The target was the ribosomal L7/L12-like protein from Nocardiopsaceae.

Target sequence: MVVAVAGLFDRLLGGSQGPTPLTEEAIDEARLLIAEDKPIQAIKAIREHTGMGLVEAKSVADAIAEGRPVPGAPVANLADRARELRDQDRIADAVRLVATETGMTEDEAARFIGSLD

Starting minibinder sequence: SIERVMRPYHERLLAGGPEEMQRVIREIHDRYGPEFVRLYVPVAERLLAASSDPAEREKIADQIRFARSLLAQ

The two are predicted to dock like this:
């Protein structure tokens, strides 16, 4: 665990700032509108949430409609992503994710994942 | 040992200002999750216990207080 905490500090000490983020709420709203066959309304919602340009918002909406990774999407924090995989009974995937992202061993990652609520 | 693993980290802690360390701890909270901030506290407490430098001890104590304040939100 000590090595993992140190590694996170190392990664973040040189970090840079990002622009206004595309939230999960905005993505979920856009996805619902696309499922209702309202892609123009989805683009509008993305622009209203983020202030991004039309071309960028259309790229986001197109990615949602096609099931591709959404450009600029926020990533749920690591613990929540690992919990989600664990709750889907994808323990090996959760362990691999945490070990890869933190540098902890797989044994340490498994113990950490088991400690999550 | 813990001190050897954390030695480069100690040097960065001493070199960084309190604002930078608070930013890093806050990003751990937001990007990785409060569960990782919860992991930091016992590590920082061991680093504090192992430190004999009063200035270093004060910085570590401040970081622990800040981390706990985030967890209390």
């Amino acid at each position: 665990m000590v090595v993992a905490v140190a590694g996170l500090f190392d990664r973040l000490l040189g970090g840079s700032q990002g622009p206004t983020p595309l939230t999960e709420e905005a993505i979920d709203e856009a996805r619902l509108l696309i499922a209702e066959d309202k892609p123009i309304q989805a683009i509008k919602a993305i622009r209203e949430h983020t202030g991004m340009g039309l071309v960028e918002a259309k790229s986001v909406a197109d990615a949602i409609a096609e099931g591709r990774p959404v450009p600029g999407a926020p990533v749920a924090n690591l613990a929540d992503r690992a919990r989600e995989l664990r709750d889907q009974d994808r323990i090996a995937d959760a362990v691999r994710l945490v070990a890869t992202e933190t540098g902890m061993t797989e044994d340490e990652a498994a113990r950490f994942i088991g400690s999550l609520d | 040992s813990i001190e050897r693993v954390m030695r480069p980290y100690h040097e960065r802690l001493l070199a960084g200002g309190p604002e930078e360390m608070q930013r890093v701890i806050r990003e751990i909270h937001d990007r990785y999750g409060p569960e990782f901030v919860r992991l930091y506290v016992p590590v920082a407490e061991r680093l504090l216990a192992a430190s004999s430098d009063p200035a270093e001890r004060e910085k570590i104590a401040d970081q622990i207080r800040f981390a706990r304040s985030l967890l209390a939100q």

All structures and binding outcomes described here were predicted by computation, and none was measured experimentally.

## Step 1: Val24Ile and Glu35Phe

The starting binder, the first working design, received Val24Ile in helix 2 and Glu35Phe in helix 3. Val24 had touched target Phe9, Leu12 and Leu13. Glu35 had rested against target Ala79, Phe112 and Leu116, near Asp80, and formed a salt bridge with Arg83.

Predicted binding was far weaker, with no reliable bound structure, and both mutations were dropped. Losing the salt bridge may have contributed, but neither change was isolated.

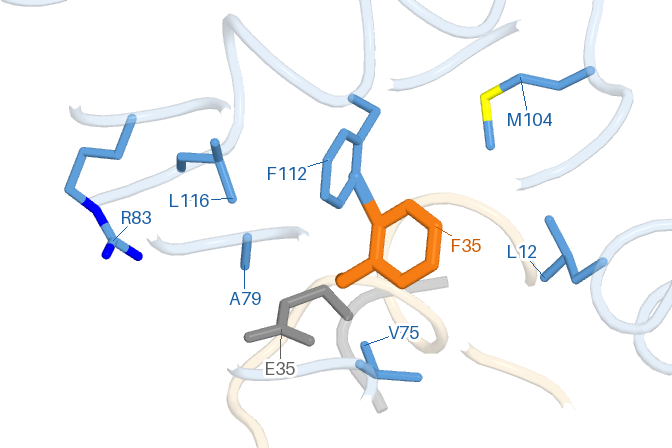
Glu35Phe near target Ala79, Arg83 and Phe112, with the old side chain gray, the new one orange and target residues blue. Here and below, any dashes link polar atoms that lie close in one sampled model; the discussion ignores those that don't recur across predictions.

## Step 2: Glu35Asp

Glu35Asp shortened the binder's partner for target Arg83 by one methylene group while keeping its charge. The variant was predicted to bind far more weakly and was discarded. Its placement was uncertain, but aspartate plausibly lacked the reach to pair with Arg83 while covering the neighboring nonpolar surface.

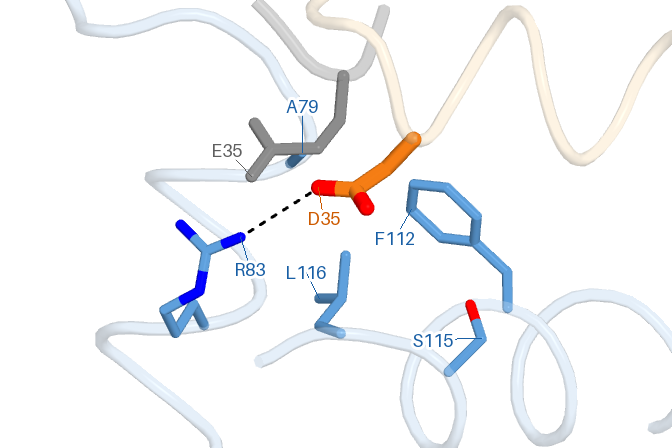
Glu35Asp with target Ala79, Arg83, Phe112 and Leu116.

## Step 3: Phe36Val

Phe36Val removed a ring on binder helix 3 that had nestled among target Leu8, Leu78, Ala79, Thr102 and Phe112. The modelled interaction became much weaker, so Phe36 was retained. No dependable complex emerged; the small, branched valine probably could not fill this largely hydrophobic site.

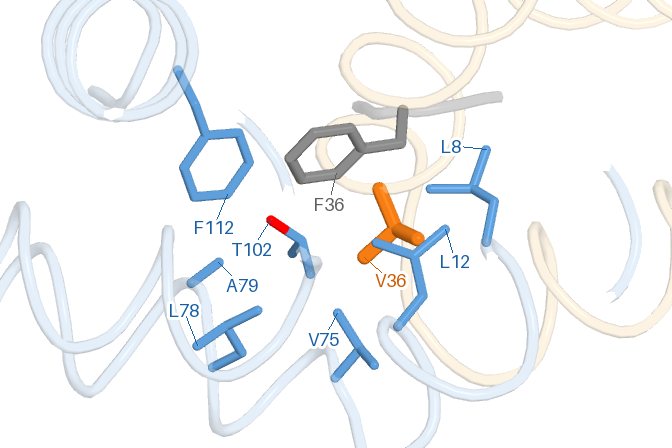
Phe36Val among target Leu8, Leu78, Thr102 and Phe112.

## Step 4: Arg31Ser and Leu39Ile

Arg31Ser in binder helix 2 was paired with Leu39Ile in helix 3. Arg31 had shared a backbone hydrogen bond with target Leu78, and Leu39 had contacted target Met1 and Phe112. The variant was predicted to bind far worse and was not kept. Its contacts were unresolved. Both new residues favor helices less than the originals, which may have unsettled this region.

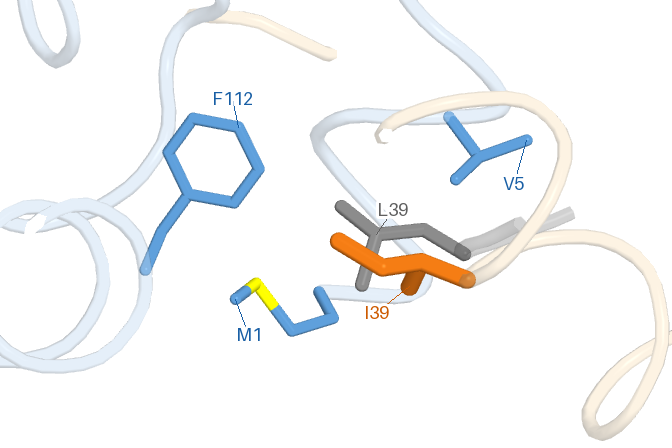
Leu39Ile, overlaid on the earlier design's pose, with target Met1, Val5 and Phe112.

## Step 5: Ile28His and Glu35Lys

Ile28His replaced a binder helix 2 residue lying against target Leu8, Phe9 and Leu12, while Glu35Lys reversed the charge facing target Arg83. Predicted binding was much weaker, and the pair was rejected. The binder could not be placed reliably. A polar ring on a hydrophobic patch, repulsion from Arg83, or both could have been responsible.

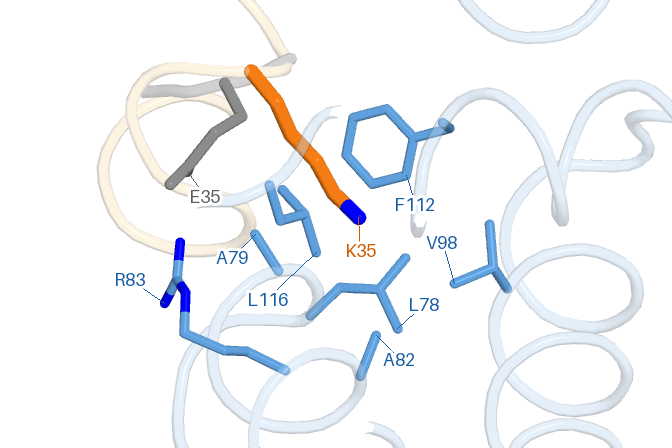
Glu35Lys, superimposed on the earlier design's pose, near target Ala79, Arg83 and Phe112.

## Step 6: Ile2Phe

Ile2Phe enlarged a binder helix 1 residue that had touched target Val2. Predicted binding was about the same, and Ile2 stayed. The binder shifted, bringing its Phe2 and Val5 against target Met104, while its Met6 lost target Val2 and Ala6 and its Tyr9 lost Ala6. These gains and losses may have cancelled.

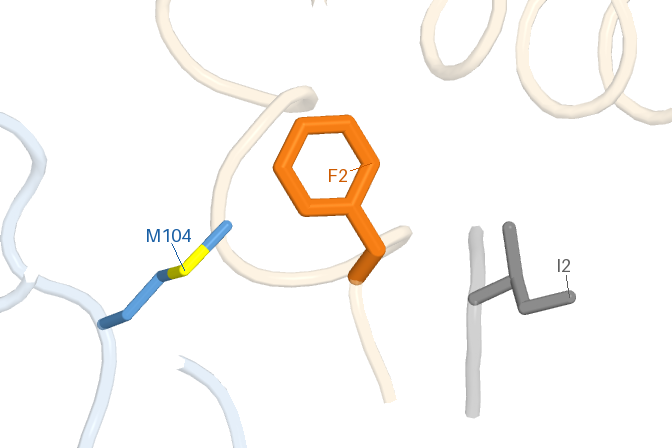
Ile2Phe beside target Met104, with the old binder overlaid on the new pose.

## Step 7: Val24Ile and Ile28Ala

Val24Ile and Ile28Ala altered successive turns of binder helix 2, which together had covered target Leu8, Phe9, Leu12 and Leu13. The modelled interaction weakened sharply, and neither mutation was adopted. No trustworthy arrangement was found, but an extra carbon at position 24 apparently could not replace the packing removed at 28.

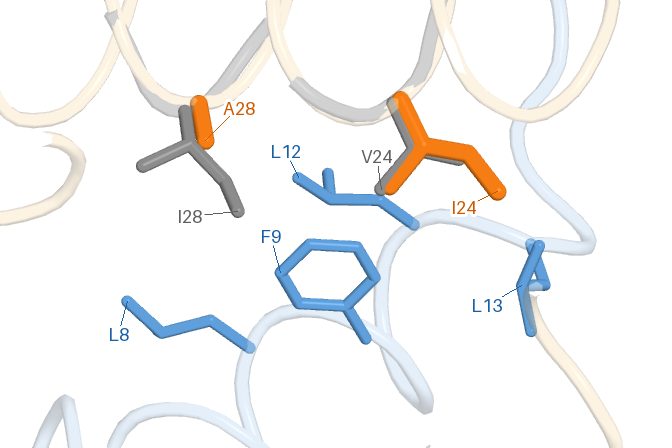
Val24Ile and Ile28Ala, placed on the earlier design's pose, with target Leu8, Phe9, Leu12 and Leu13.

## Step 8: Pro34Asp

Pro34Asp changed a residue early in binder helix 3 that had only grazed target Asn77. The variant was predicted to bind much worse, with no well-defined complex, so proline remained. The marginal contact did not explain this result; proline's rigid backbone may have helped position the binder's Glu35 and Phe36.

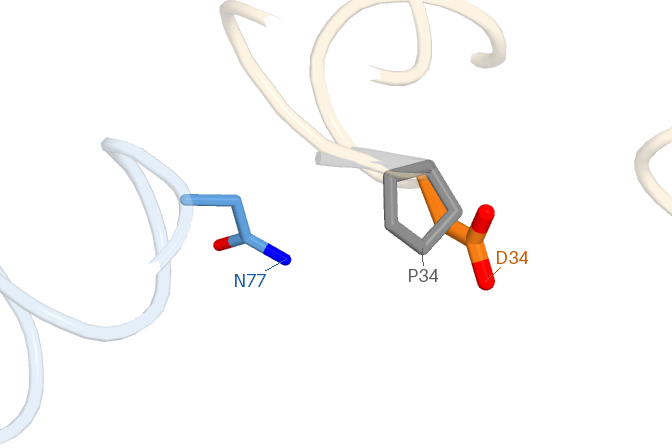
Pro34Asp near target Asn77, overlaid on the earlier design's pose.

## Step 9: Glu20Ile and Met21Val

Glu20Ile and Met21Val were made in binder helix 2, where Glu20 had leaned on target Leu13 and Met21 had lacked a consistent partner. Predicted binding was essentially unchanged, and the pair was left out. Ile20 only brushed Leu13, Val21 found no steady contact, and binder Tyr32 lost target Leu12. Both positions appeared peripheral.

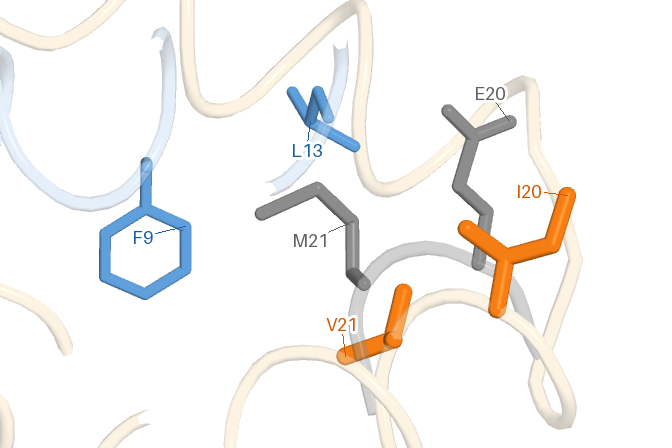
Glu20Ile and Met21Val with target Phe9 and Leu13.

## Step 10: Arg31Ser

Arg31Ser alone revisited the binder residue whose backbone had bonded to target Leu78. The variant was predicted to bind more weakly, lacked a reliable placement and was set aside. Serine can make the same backbone bond, so its small size or lower helix preference was a likelier cause. The larger loss in step 4 suggested an added cost from Leu39Ile.

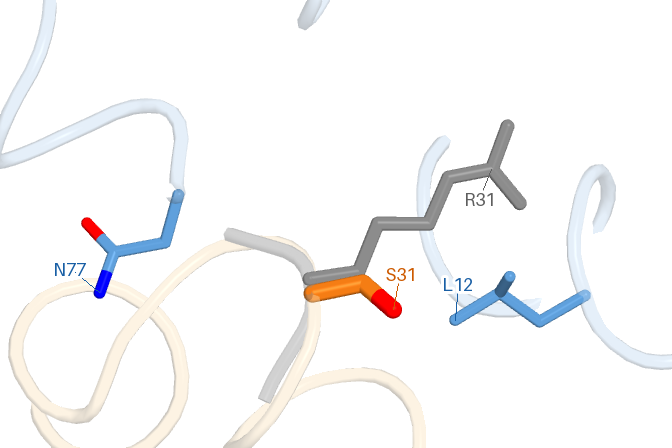
Arg31Ser, superimposed on the earlier design's pose, with target Leu12 and Asn77.

## Step 11: Val43Glu

Val43Glu introduced a charge where binder helix 3 had met target Val2. Predicted binding was weaker, and valine was kept. New contacts could not be assigned, but a carboxylate is costly to withdraw from water and probably suited this nonpolar neighbor poorly.

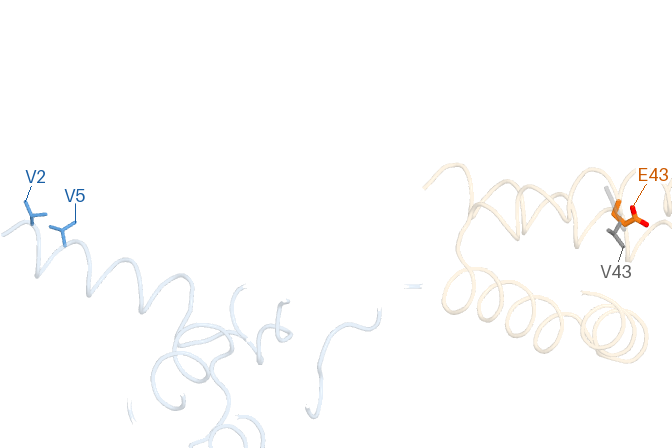
Val43Glu beside target Val2 and Val5.

## Step 12: Arg12Glu and Ile25Leu

Arg12Glu in binder helix 1 accompanied Ile25Leu in helix 2. Arg12 had formed a salt bridge with target Asp10 and touched Leu13; Ile25 had made no lasting target contact. The modelled interaction held about level, and the working design stood. Glu12 kept the Leu13 contact without the bridge, and Leu25 reached target Phe9. Either the bridge mattered little or the new packing offset its loss.

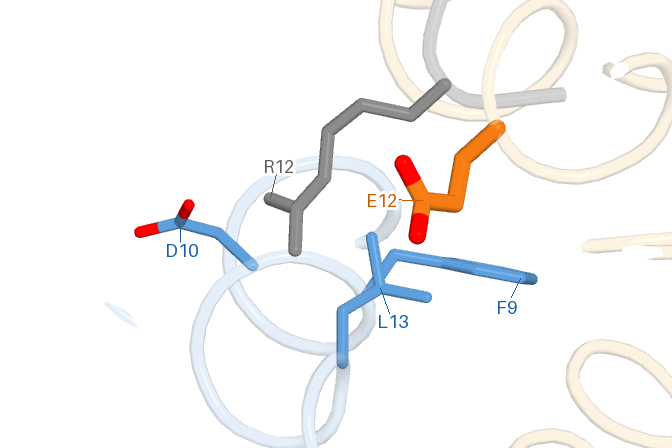
Arg12Glu with target Phe9, Asp10 and Leu13.

## Step 13: Glu20Lys and Arg46Lys

The binder received Glu20Lys, at its contact with target Leu13, and Arg46Lys, where helix 3 had skimmed target Val2. It was predicted to bind about as well, and neither mutation was carried forward. Lys20 grazed Leu13, Lys46 had no regular partner, and binder Val24, Ile28 and Tyr32 each lost some packing. Charge at position 20 seemed unimportant.

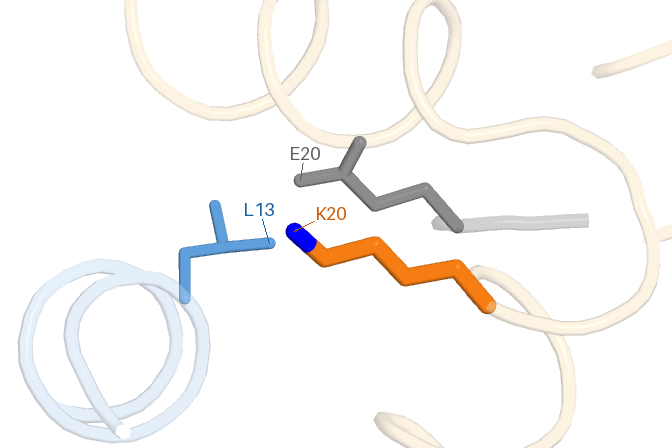
Glu20Lys next to target Leu13.

## Step 14: Ile2Leu and Ile28Ala

Ile2Leu reshaped the binder's contact with target Val2, and Ile28Ala trimmed the side chain against target Leu8, Phe9 and Leu12. Predicted binding was far weaker, and both were discarded. The bound geometry was uncertain. Lost packing at position 28 was a plausible contributor, as in step 7.

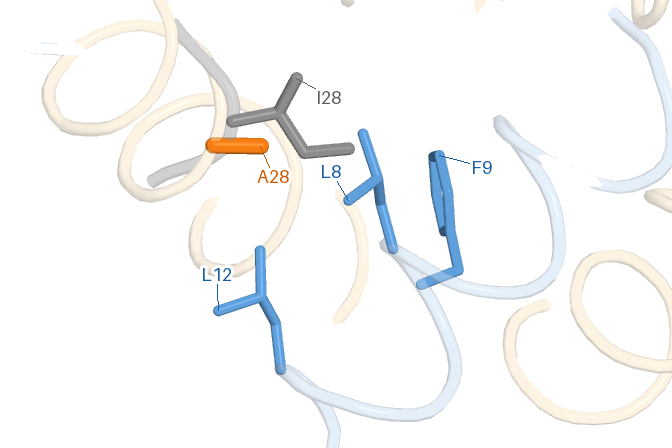
Ile28Ala, overlaid on the earlier design's pose, with target Leu8, Phe9 and Leu12.

## Step 15: Ile28Ala

Ile28Ala by itself shortened the binder residue facing target Leu8, Phe9 and Leu12. The variant was predicted to bind worse and was not retained. Although no firm structure resulted, alanine was probably too small to cover this patch. The loss was milder than in steps 7 and 14, suggesting that Val24Ile and Ile2Leu had each added a penalty alongside it.

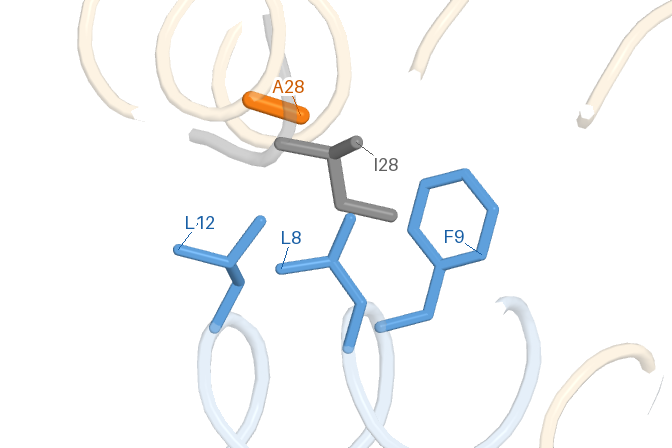
Ile28Ala facing target Leu8, Phe9 and Leu12.

## Step 16: Glu20Val and Glu35Asp

Glu20Val and Glu35Asp replaced the binder glutamates that had touched target Leu13 and paired with target Arg83, respectively. The modelled interaction became far weaker, without a dependable placement, and both glutamates stayed. Glu35Asp probably accounted for this, since it had caused a large loss alone and position 20 had tolerated other residues.

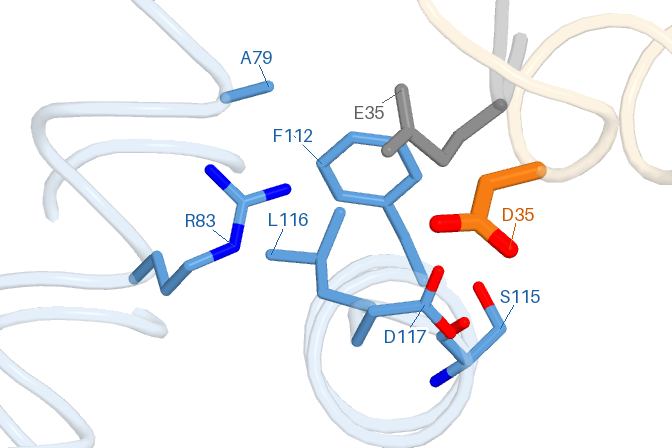
Glu35Asp near target Ala79, Arg83, Phe112 and Leu116.

## Step 17: Tyr9Val and Arg31His

Tyr9Val in binder helix 1 was combined with Arg31His. Tyr9 had lain against target Ala6 and Phe9, and Arg31 had made the backbone bond to target Leu78. The variant was predicted to bind more tightly and became the working design.

Val9 still touched Phe9, while His31 kept the backbone bond and added packing and a hydrogen bond with target Arg11. The binder shifted, its Ile2 leaving target Val2 and its Met6 leaving Val2 and Ala6. Its Ser1 backbone now hydrogen-bonded to target Glu108, and its Arg4 formed a salt bridge with Glu108 and a hydrogen bond to the target's Gly103 backbone. The smaller valine may have allowed this repositioning, but neither mutation could be credited separately.

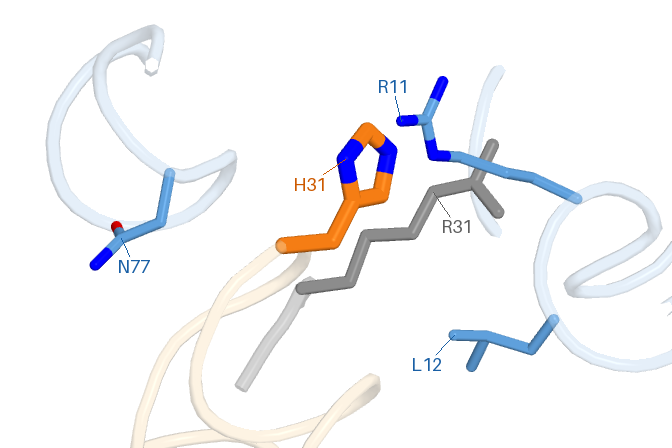
Arg31His with target Arg11, Leu12 and Asn77.

## Step 18: Glu27Leu

Glu27Leu replaced an acidic residue in binder helix 2 that had rested on target Leu12. Predicted binding was far stronger, and the mutation joined the working design.

Leu27 retained Leu12 and also reached Pro21, Leu22 and Thr23 in a target loop. Binder Arg26 gained packing against target Thr23 and a salt bridge with Glu25, and binder Ile2 met target Met104. Exchanging a carboxylate for a nonpolar side chain probably let the loop settle against helix 2 without burying a charge.

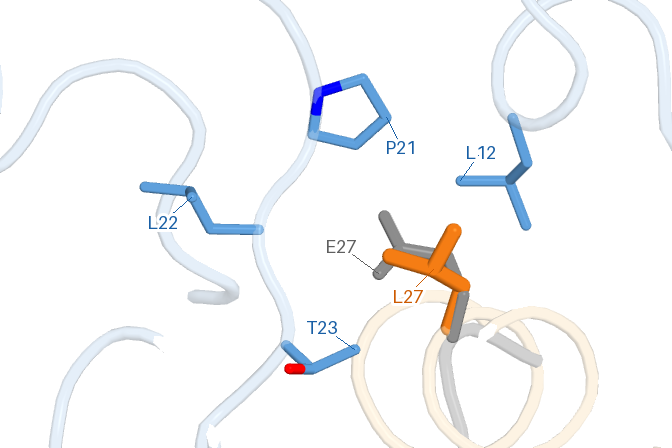
Glu27Leu among target Leu12, Pro21, Leu22 and Thr23, with the old binder superimposed on the new pose.

## Step 19: Ser1Asn

Ser1Asn changed the binder's first residue, whose backbone had hydrogen-bonded to target Glu108. Predicted binding hardly changed, and serine was kept. Asn1 made the same bond, and binder Pro8 gained contact with target Val5. A bond made through the backbone presumably depended little on the side chain.

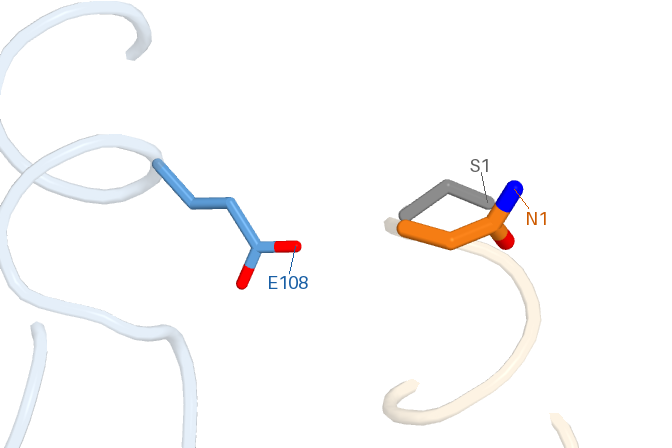
Ser1Asn beside target Glu108.

## Final design and target preferences

The best design came from step 18 and carried Tyr9Val, Glu27Leu and Arg31His. It was predicted to bind far better than the start, through a confidently modelled interface.

Final sequence: SIERVMRPVHERLLAGGPEEMQRVIRLIHDHYGPEFVRLYVPVAERLLAASSDPAEREKIADQIRFARSLLAQ

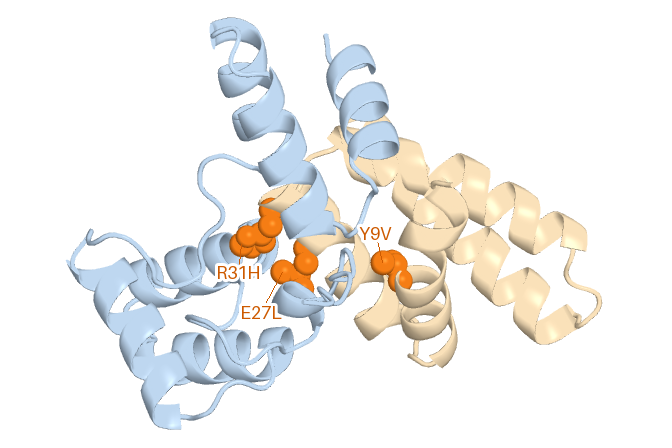
The final complex, with the target pale blue, the binder pale orange and the side chains from Tyr9Val, Glu27Leu and Arg31His as orange spheres.

The predictions favored hydrophobic binder residues over target Leu8, Phe9 and Leu12, notably Ile28 and the ring of Phe36, with Leu27 extending coverage to the target's Pro21 loop. Binder His31, favored together with Val9, finally lay against target Leu12, Pro21 and Pro74 and bonded to the Leu22 backbone rather than Arg11. Backbone bonds from binder positions 31 and 32 held target Leu78 and Ala79, and position 35 appeared to need both the charge and length of glutamate to engage target Arg83.

The predictions disfavored small side chains at binder positions 28, 31 and 36, replacing Glu35, and acidic residues at 27, 34 or 43. Positions 1 and 20 tolerated the changes tried, without a predicted gain.